The target is the signal recognition particle 19 kDa protein from Aeropyrum.

Target sequence: MVFLREKEGPSGGSGRRIILWPAYFDSTLPRRLGRRVPRDMGVPSPKPEDVAEAARRAGFEAVVEESSYPRLWWRVRRRIVVLAPEDVSKTDIIKAVATELRKIAAARRKRS

Starting binder sequence: SRSVKEILKEIMEILEDYFKGNPKAFYEIVDDVHDKVKGGGGEPDEEEELTEEEFEKEIRYLKEKLKKNYPEAYEAVKDLFEEFES

Computed backbone of the complex, before any changes:
Amino acid sequence: MVFLREKEGPSGGSGRRIILWPAYFDSTLPRRLGRRVPRDMGVPSPKPEDVAEAARRAGFEAVVEESSYPRLWWRVRRRIVVLAPEDVSKTDIIKAVATELRKIAAARRKRS
Amino acid sequence: SRSVKEILKEIMEILEDYFKGNPKAFYEIVDDVHDKVKGGGGEPDEEEELTEEEFEKEIRYLKEKLKKNYPEAYEAVKDLFEEFES
Repeated sequence: MVFLREKEGPSGGSGRRIILWPAYFDSTLPRRLGRRVPRDMGVPSPKPEDVAEAARRAGFEAVVEESSYPRLWWRVRRRIVVLAPEDVSKTDIIKAVATELRKIAAARRKRS
Repeated sequence: SRSVKEILKEIMEILEDYFKGNPKAFYEIVDDVHDKVKGGGGEPDEEEELTEEEFEKEIRYLKEKLKKNYPEAYEAVKDLFEEFES
């Protein structure tokens, strides 16, 4: 629990809960459908468990939860809840997760 | 019989496969139909989950869009629209 170990005592809870949808990182989606990173910073159709692992590698506590993404409700049925310090912006979290997610996706292709 | 959501889910899965060589067309359909259901202008990641009523609107708008602009795709899923209407 790197991001919550030292400076984030409770502030009505341990930091704040940030919702990350797999669509944020999906290089196959247009921005209108929810992509939040440039396509070259994303991965095609990222798995929710890989997004959660990317968040953990970036130093955040993360869990996967069931929730349907309204624009893609039939296939995107999970999201990631990240616990983050109040002084870390959602934009910075998204960038850090995208960086780690690309490493996970690259490693996955090497094994296939 | 199956719920509207279950029927629509199968329709969307068939259409996604049908349009796999032209995903931009598929995403345009998705976007246009969703905007009619939600009224447009919302942030996609802040929208609430669809209600039963919204699924019913979505399936009706999808049928209209396909019949008008993508009649071959409509034929691929026509039996599922008939199931919804029965």

All structures and binding outcomes described here are computed predictions, not measurements.

## Candidate 1: position 9

The replacement is K to A at position 9, in helix 1 of the binder, where the lysine rests against target W73 and near the positively charged R77. Checked in silico, it looks like a wash, and the starting design remains the parent. A9 still touches W73. Relief from charge repulsion may be too small to matter, or offset by the loss of side-chain surface.

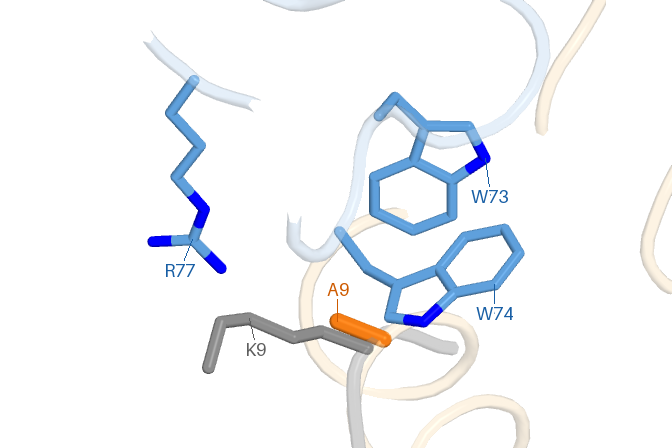
K to A at position 9, with the old side chain in gray, the new one in orange, and target W73, W74 and R77 in blue. Only one of the repeated predictions is pictured each time, with dashes for its possible hydrogen bonds; the text follows the consensus of the predictions, so the two can differ.

## Candidate 2: position 45

In the binder's loop, D45 lies against target Y24, hydrogen bonds to it, and forms a salt bridge with target R36. The predicted effect of D to E at position 45 is stronger binding, and this candidate becomes the parent. E45 gives up the hydrogen bond but keeps the Y24 packing and the salt bridge. Its extra methylene may let the carboxylate reach R36 with less strain on the loop.

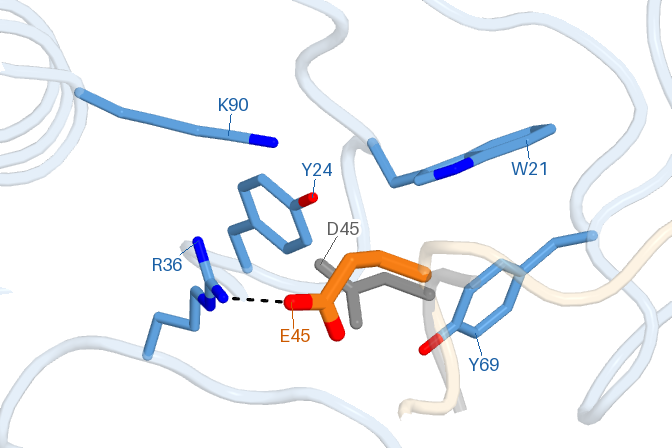
D to E at position 45, with target W21, Y24 and R36.

## Candidate 3: position 27

Binder Y27, in helix 2, sits against target L29, P30 and L33 and hydrogen bonds to R75. With Y to W at position 27 installed, the candidate is expected to be an inferior binder, so tyrosine stays. W27 keeps the nonpolar contacts, reaches target L72 and hydrogen bonds to the backbone of T28, but loses the bond to R75. That bond may be worth more than the added contacts.

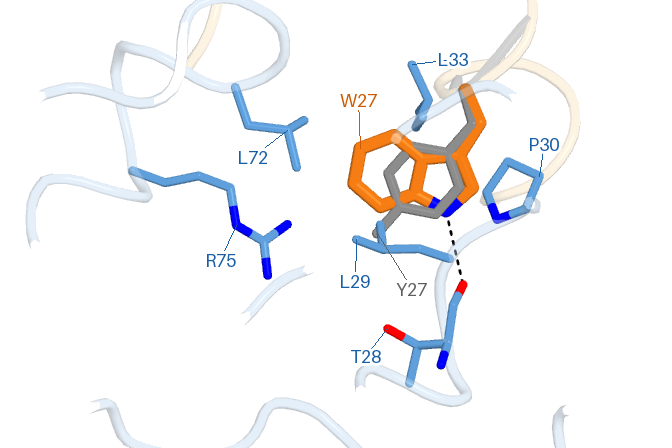
Y to W at position 27, among target T28, L29, P30, L33, L72 and R75.

## Candidate 4: position 12

The replacement M to Q at position 12 changes a helix 1 residue that leans on target W74. In silico this is a large downgrade, and it is dropped. The candidate cannot be placed reliably on the target, so its contacts are unknown. A plausible cause is that a polar amide is a poor substitute for methionine's nonpolar surface against the indole ring.

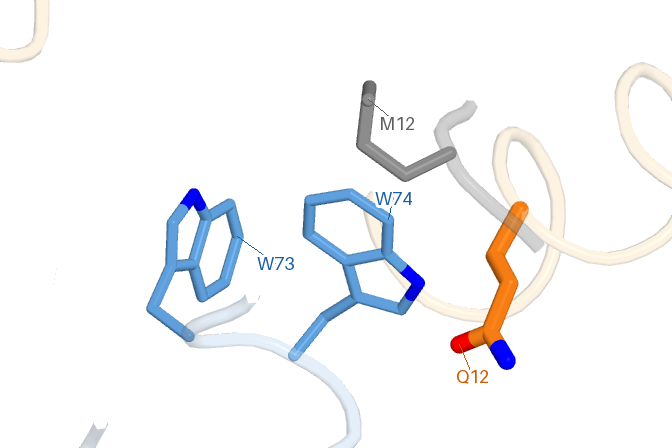
M to Q at position 12, overlaid on the parent's pose beside target W73 and W74.

## Candidate 5: position 16

Binder E16, in helix 1, hydrogen bonds to target W74 and lies along R75, with which it forms a salt bridge. The computed effect of E to R at position 16 is much weaker binding, and the parent stands. R16 still touches R75, but the hydrogen bond and salt bridge are gone, as is the packing of binder E49 against target S68. Turning attraction into repulsion probably accounts for most of the loss.

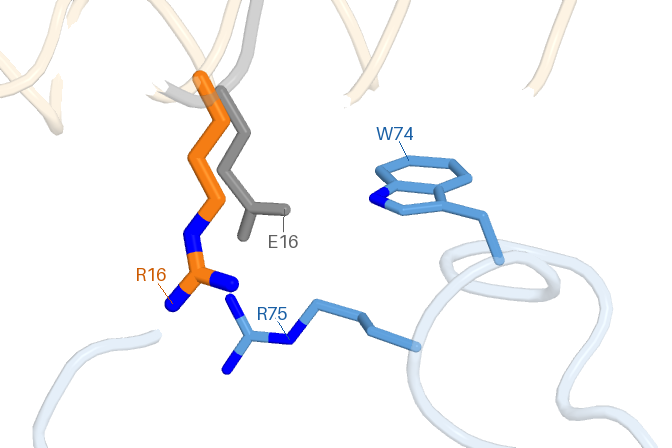
E to R at position 16, with target W74 and R75.

## Candidate 6: position 27

The replacement Y to K at position 27 exchanges the ring that covers target L29, P30 and L33 and bonds to R75 for a flexible, charged chain. With lysine installed, the binder is predicted to be far inferior, and Y27 is retained. No dependable binding pose emerges. Lysine presumably covers the nonpolar patch poorly while bringing a positive charge near R75.

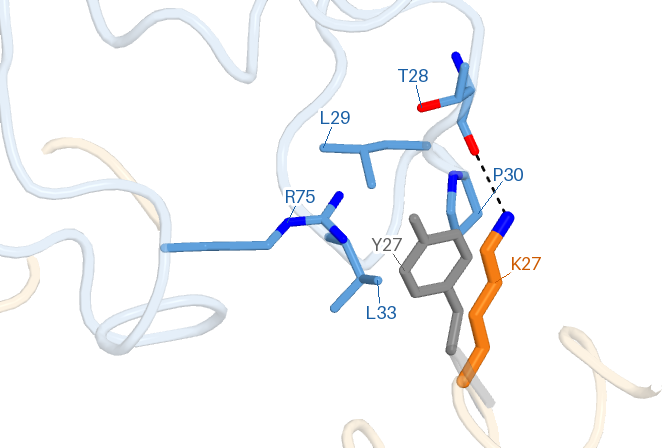
Y to K at position 27, with target L29, P30, L33 and R75.

## Candidate 7: position 34

Binder H34, in helix 2, contacts target P70 and R71. Checked computationally, H to W at position 34 comes out about even and is not carried forward. W34 touches the same residues. Nearby, binder L50 gains contact with P70, while binder E47 loses both its P70 contact and its salt bridge to R71. These shifts may cancel.

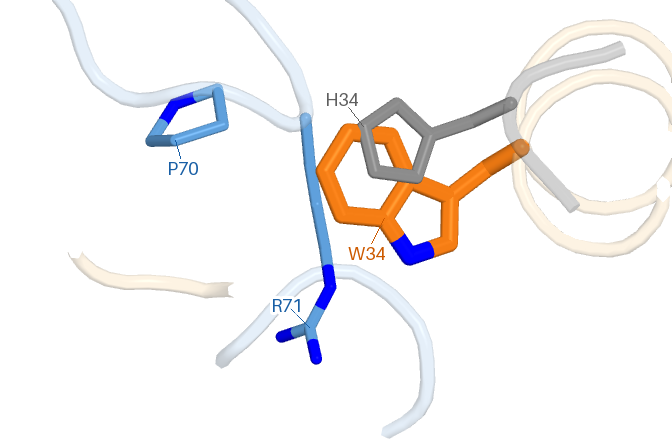
H to W at position 34, against target P70 and R71.

## Candidate 8: position 13

Binder E13, in helix 1, only grazes target W74. The expected effect of E to Q at position 13 is neither stronger nor weaker binding, so the parent is kept. Q13 is just as peripheral, which suggests that the charge here contributes little.

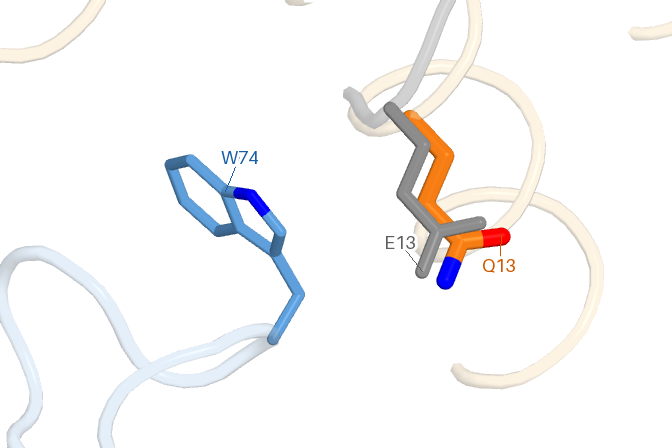
E to Q at position 13, near target W74.

## Candidate 9: position 47

In the binder's loop, E47 rests on target P70 and forms a salt bridge with R71. With E to A at position 47 installed, the modelled binder is inferior, and glutamate stays. A47 still touches P70 but cannot pair with arginine. Losing a negative charge beside this basic surface is the likely cost, although candidate 7 shows that the R71 bridge itself can lapse without a net penalty.

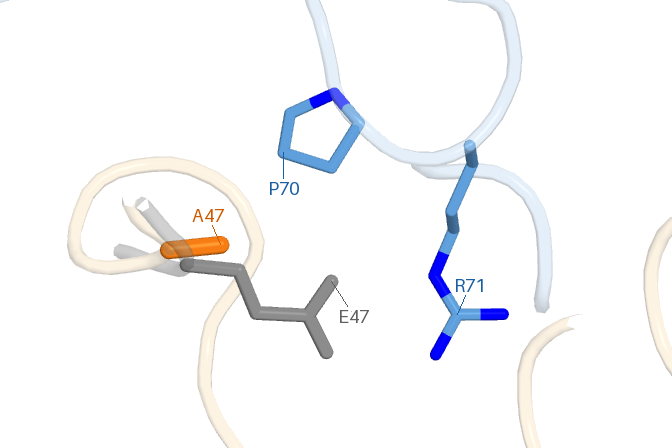
E to A at position 47, with target P70 and R71.

## Candidate 10: position 34

The replacement H to Y at position 34 again alters the helix 2 residue facing target P70 and R71. In silico it looks like an upgrade, and the new parent carries Y34 along with E45. Y34 keeps both contacts, binder L50 gains contact with P70, and binder E47 loses its bridge to R71. Tyrosine may improve the local packing without displacing E47 from P70, as the bulkier tryptophan appears to do.

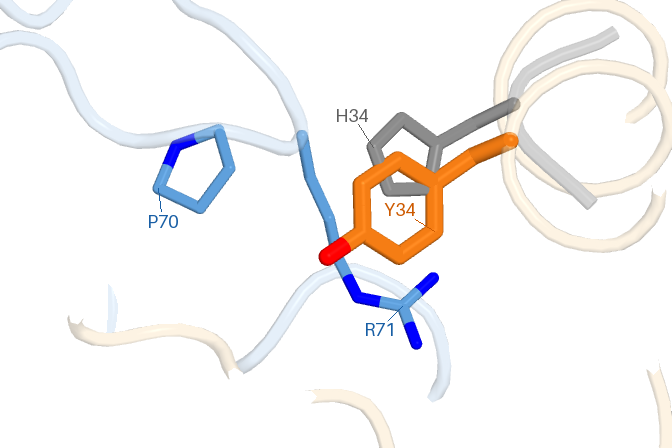
H to Y at position 34, against target P70 and R71.

## Candidate 11: position 58

Binder E58, in helix 3, hydrogen bonds to target W73. The predicted effect of E to Q at position 58 is little change in binding, and the replacement is not kept. Q58 preserves the bond, which an amide can accept much as a carboxylate does. Salt bridges appear from binder D35, E46 and E47 to target R32, K90 and R71, respectively, but bring no evident benefit.

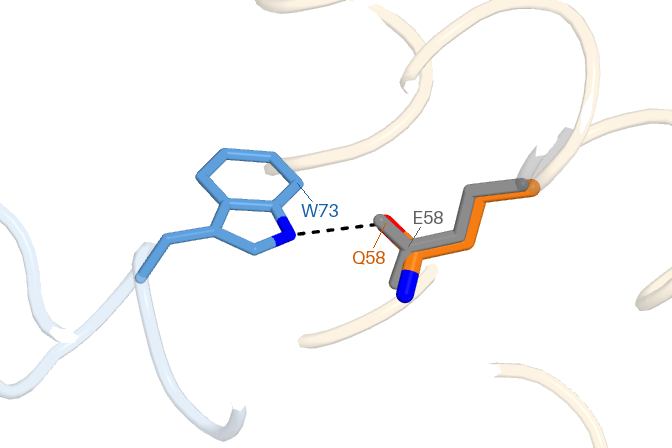
E to Q at position 58, beside target W73.

## Candidate 12: position 35

In the current parent, D35 of helix 2 makes only glancing contact with target R71. With D to E at position 35 installed, the candidate is expected to be an equivalent binder, so aspartate remains. The longer E35 forms a salt bridge with R71. The cost of desolvating and ordering the side chains may consume what the pairing gains.

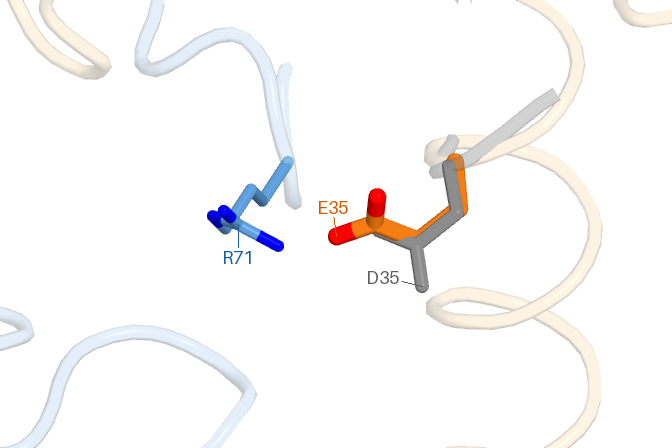
D to E at position 35, near target R71.

## Candidate 13: position 49

Binder E49, in the loop, hydrogen bonds to target S67 and the backbone of S68. Checked in silico, E to Q at position 49 makes no clear difference, and the parent stands. Q49 keeps both bonds and settles against S68, while binder D35 gains a salt bridge to target R32. These hydrogen bonds apparently do not require a charged side chain.

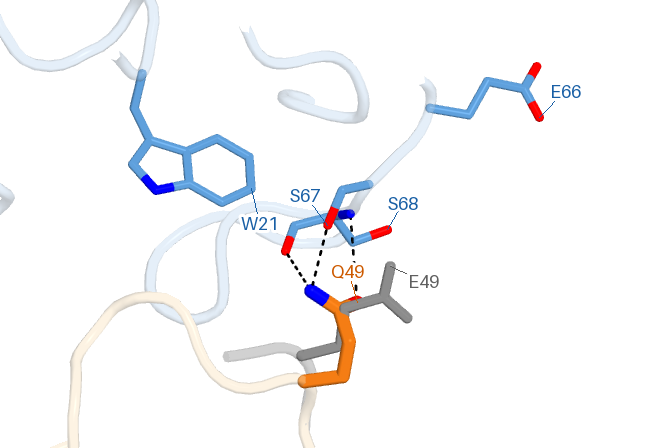
E to Q at position 49, with target W21, E66, S67 and S68.

## Candidate 14: position 12

The replacement M to V at position 12 shortens the helix 1 side chain that lies against target W74. The computed result is binding of about the same strength, and methionine is retained. V12 still contacts W74. Set beside the glutamine result, this suggests that nonpolar character matters more here than length.

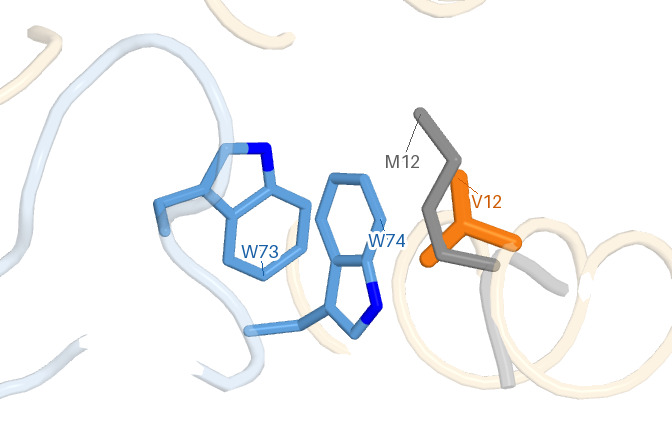
M to V at position 12, beside target W73 and W74.

## Candidate 15: position 12

The replacement M to E at position 12 puts a carboxylate where methionine meets target W74. With it installed, the binder is predicted to be far inferior, and the candidate is set aside. As with glutamine, there is no trustworthy pose to inspect. The variants together suggest that W74 needs a nonpolar neighbor, since a polar group would have to shed water for little in return.

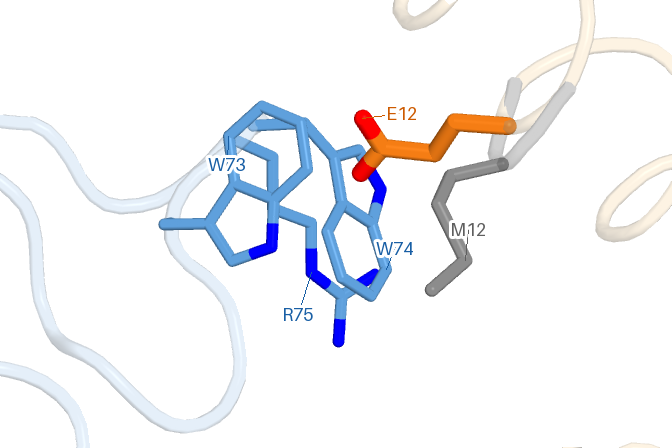
M to E at position 12, overlaid on the parent's pose beside target W73, W74 and R75.

## Candidate 16: position 31

Binder D31, in helix 2, touches target R32 and forms salt bridges with R32 and R71. Checked computationally, D to S at position 31 is an upgrade, and S31 joins Y34 and E45 in the parent. Serine gives up the bridges but stays against R32, with a hydrogen bond from its own backbone. Binder D35 now pairs with R32, and binder E46 gains packing against target W21 and a hydrogen bond to Y24. The benefit may therefore be indirect, arising as other acidic residues find better positions.

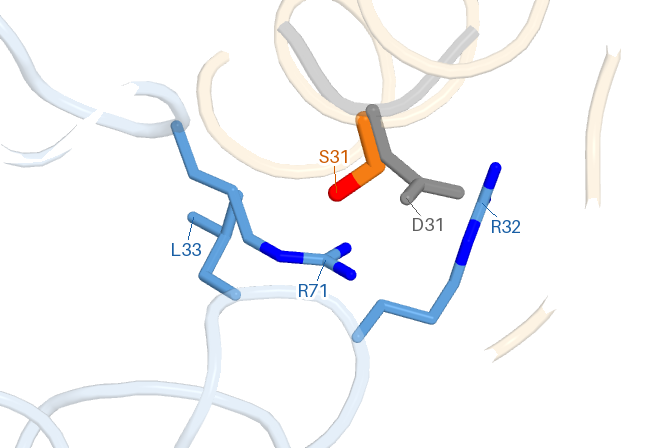
D to S at position 31, with target R32, L33 and R71.

## Candidate 17: position 49

In this parent, loop residue E49 lies against target S68 and hydrogen bonds to its backbone. The expected effect of E to A at position 49 is essentially unchanged binding, and the replacement is not adopted. A49 loses those contacts and only brushes target P70. Binder E46 shifts its packing from target W21 and Y24 to I19. The S68 contacts seem dispensable, perhaps because the loop can adjust.

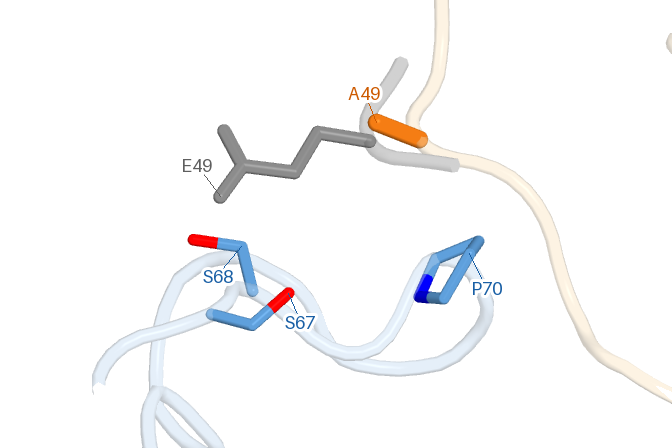
E to A at position 49, with target S67, S68 and P70.

## Candidate 18: position 49

The replacement E to P at position 49 swaps the side chain bonded to target S68 for a ring that restricts the backbone. With proline installed, the modelled binder is about equivalent, and the parent stays. P49 scarcely reaches target S67 and S68. Binder E46 leaves target W21 and pairs with K90, binder E47 engages target Y24 and R36, and binder P44 loses contact with target R71. The loop appears to have several comparable arrangements.

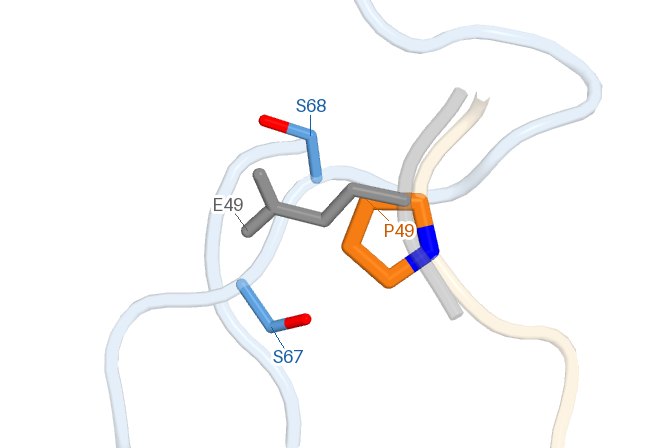
E to P at position 49, near target S67 and S68.

## The resulting design

The best design is candidate 16, which combines D to S at position 31, H to Y at position 34 and D to E at position 45. It is predicted to bind far better than the starting design, and its interface is modelled with confidence.

Final binder sequence: SRSVKEILKEIMEILEDYFKGNPKAFYEIVSDVYDKVKGGGGEPEEEEELTEEEFEKEIRYLKEKLKKNYPEAYEAVKDLFEEFES

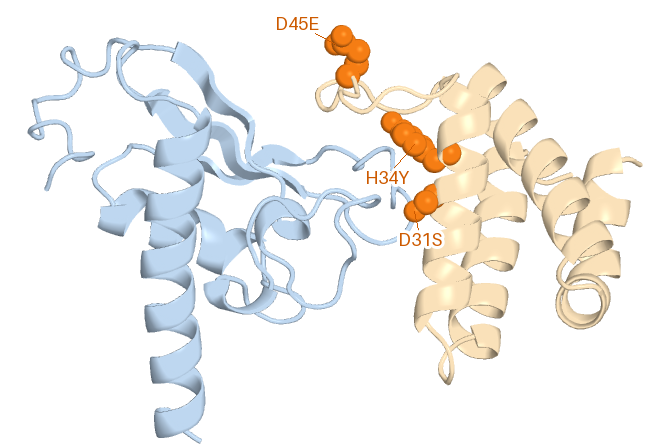
The whole final complex, with the target in pale blue, the binder in pale orange, and the side chains that differ from the start as orange spheres.

## What this target wants from a binder

The predictions favor nonpolar cover for the target's adjacent tryptophans. Binder K5, L8, K9, L50 and F55 surround target W73, while binder M12, F26 and V30 meet W74. Of these, only positions 9 and 12 are varied. Position 9 tolerates alanine, and position 12 appears to need a hydrophobic side chain, with methionine and valine about equal.

Around this center, the predictions favor glutamate at binder position 16 to pair with target R75, and tyrosine at position 27 to cover target L29, P30 and L33 while bonding to that same arginine. At position 34, tyrosine suits target P70 and R71 better than histidine or tryptophan does. At position 31, serine is preferred to aspartate, with binder D32 and D35 supplying the salt bridges to target R32.

In the loop, the predictions favor glutamate over aspartate at position 45 and over alanine at position 47. Their partners shift, however. In the final model, binder E46 rather than E45 engages target Y24 and R36, and binder E47 lies against target I19. An acidic, adaptable loop may thus matter more than any fixed pairing. Binder positions 13, 35, 49 and 58 tolerate the replacements tried, and an added salt bridge does not by itself imply stronger predicted binding.

The predictions argue most strongly against a polar or charged residue at position 12 and a positive charge at position 16 or 27. Tryptophan at position 27 and alanine at position 47 carry smaller but clear predicted costs.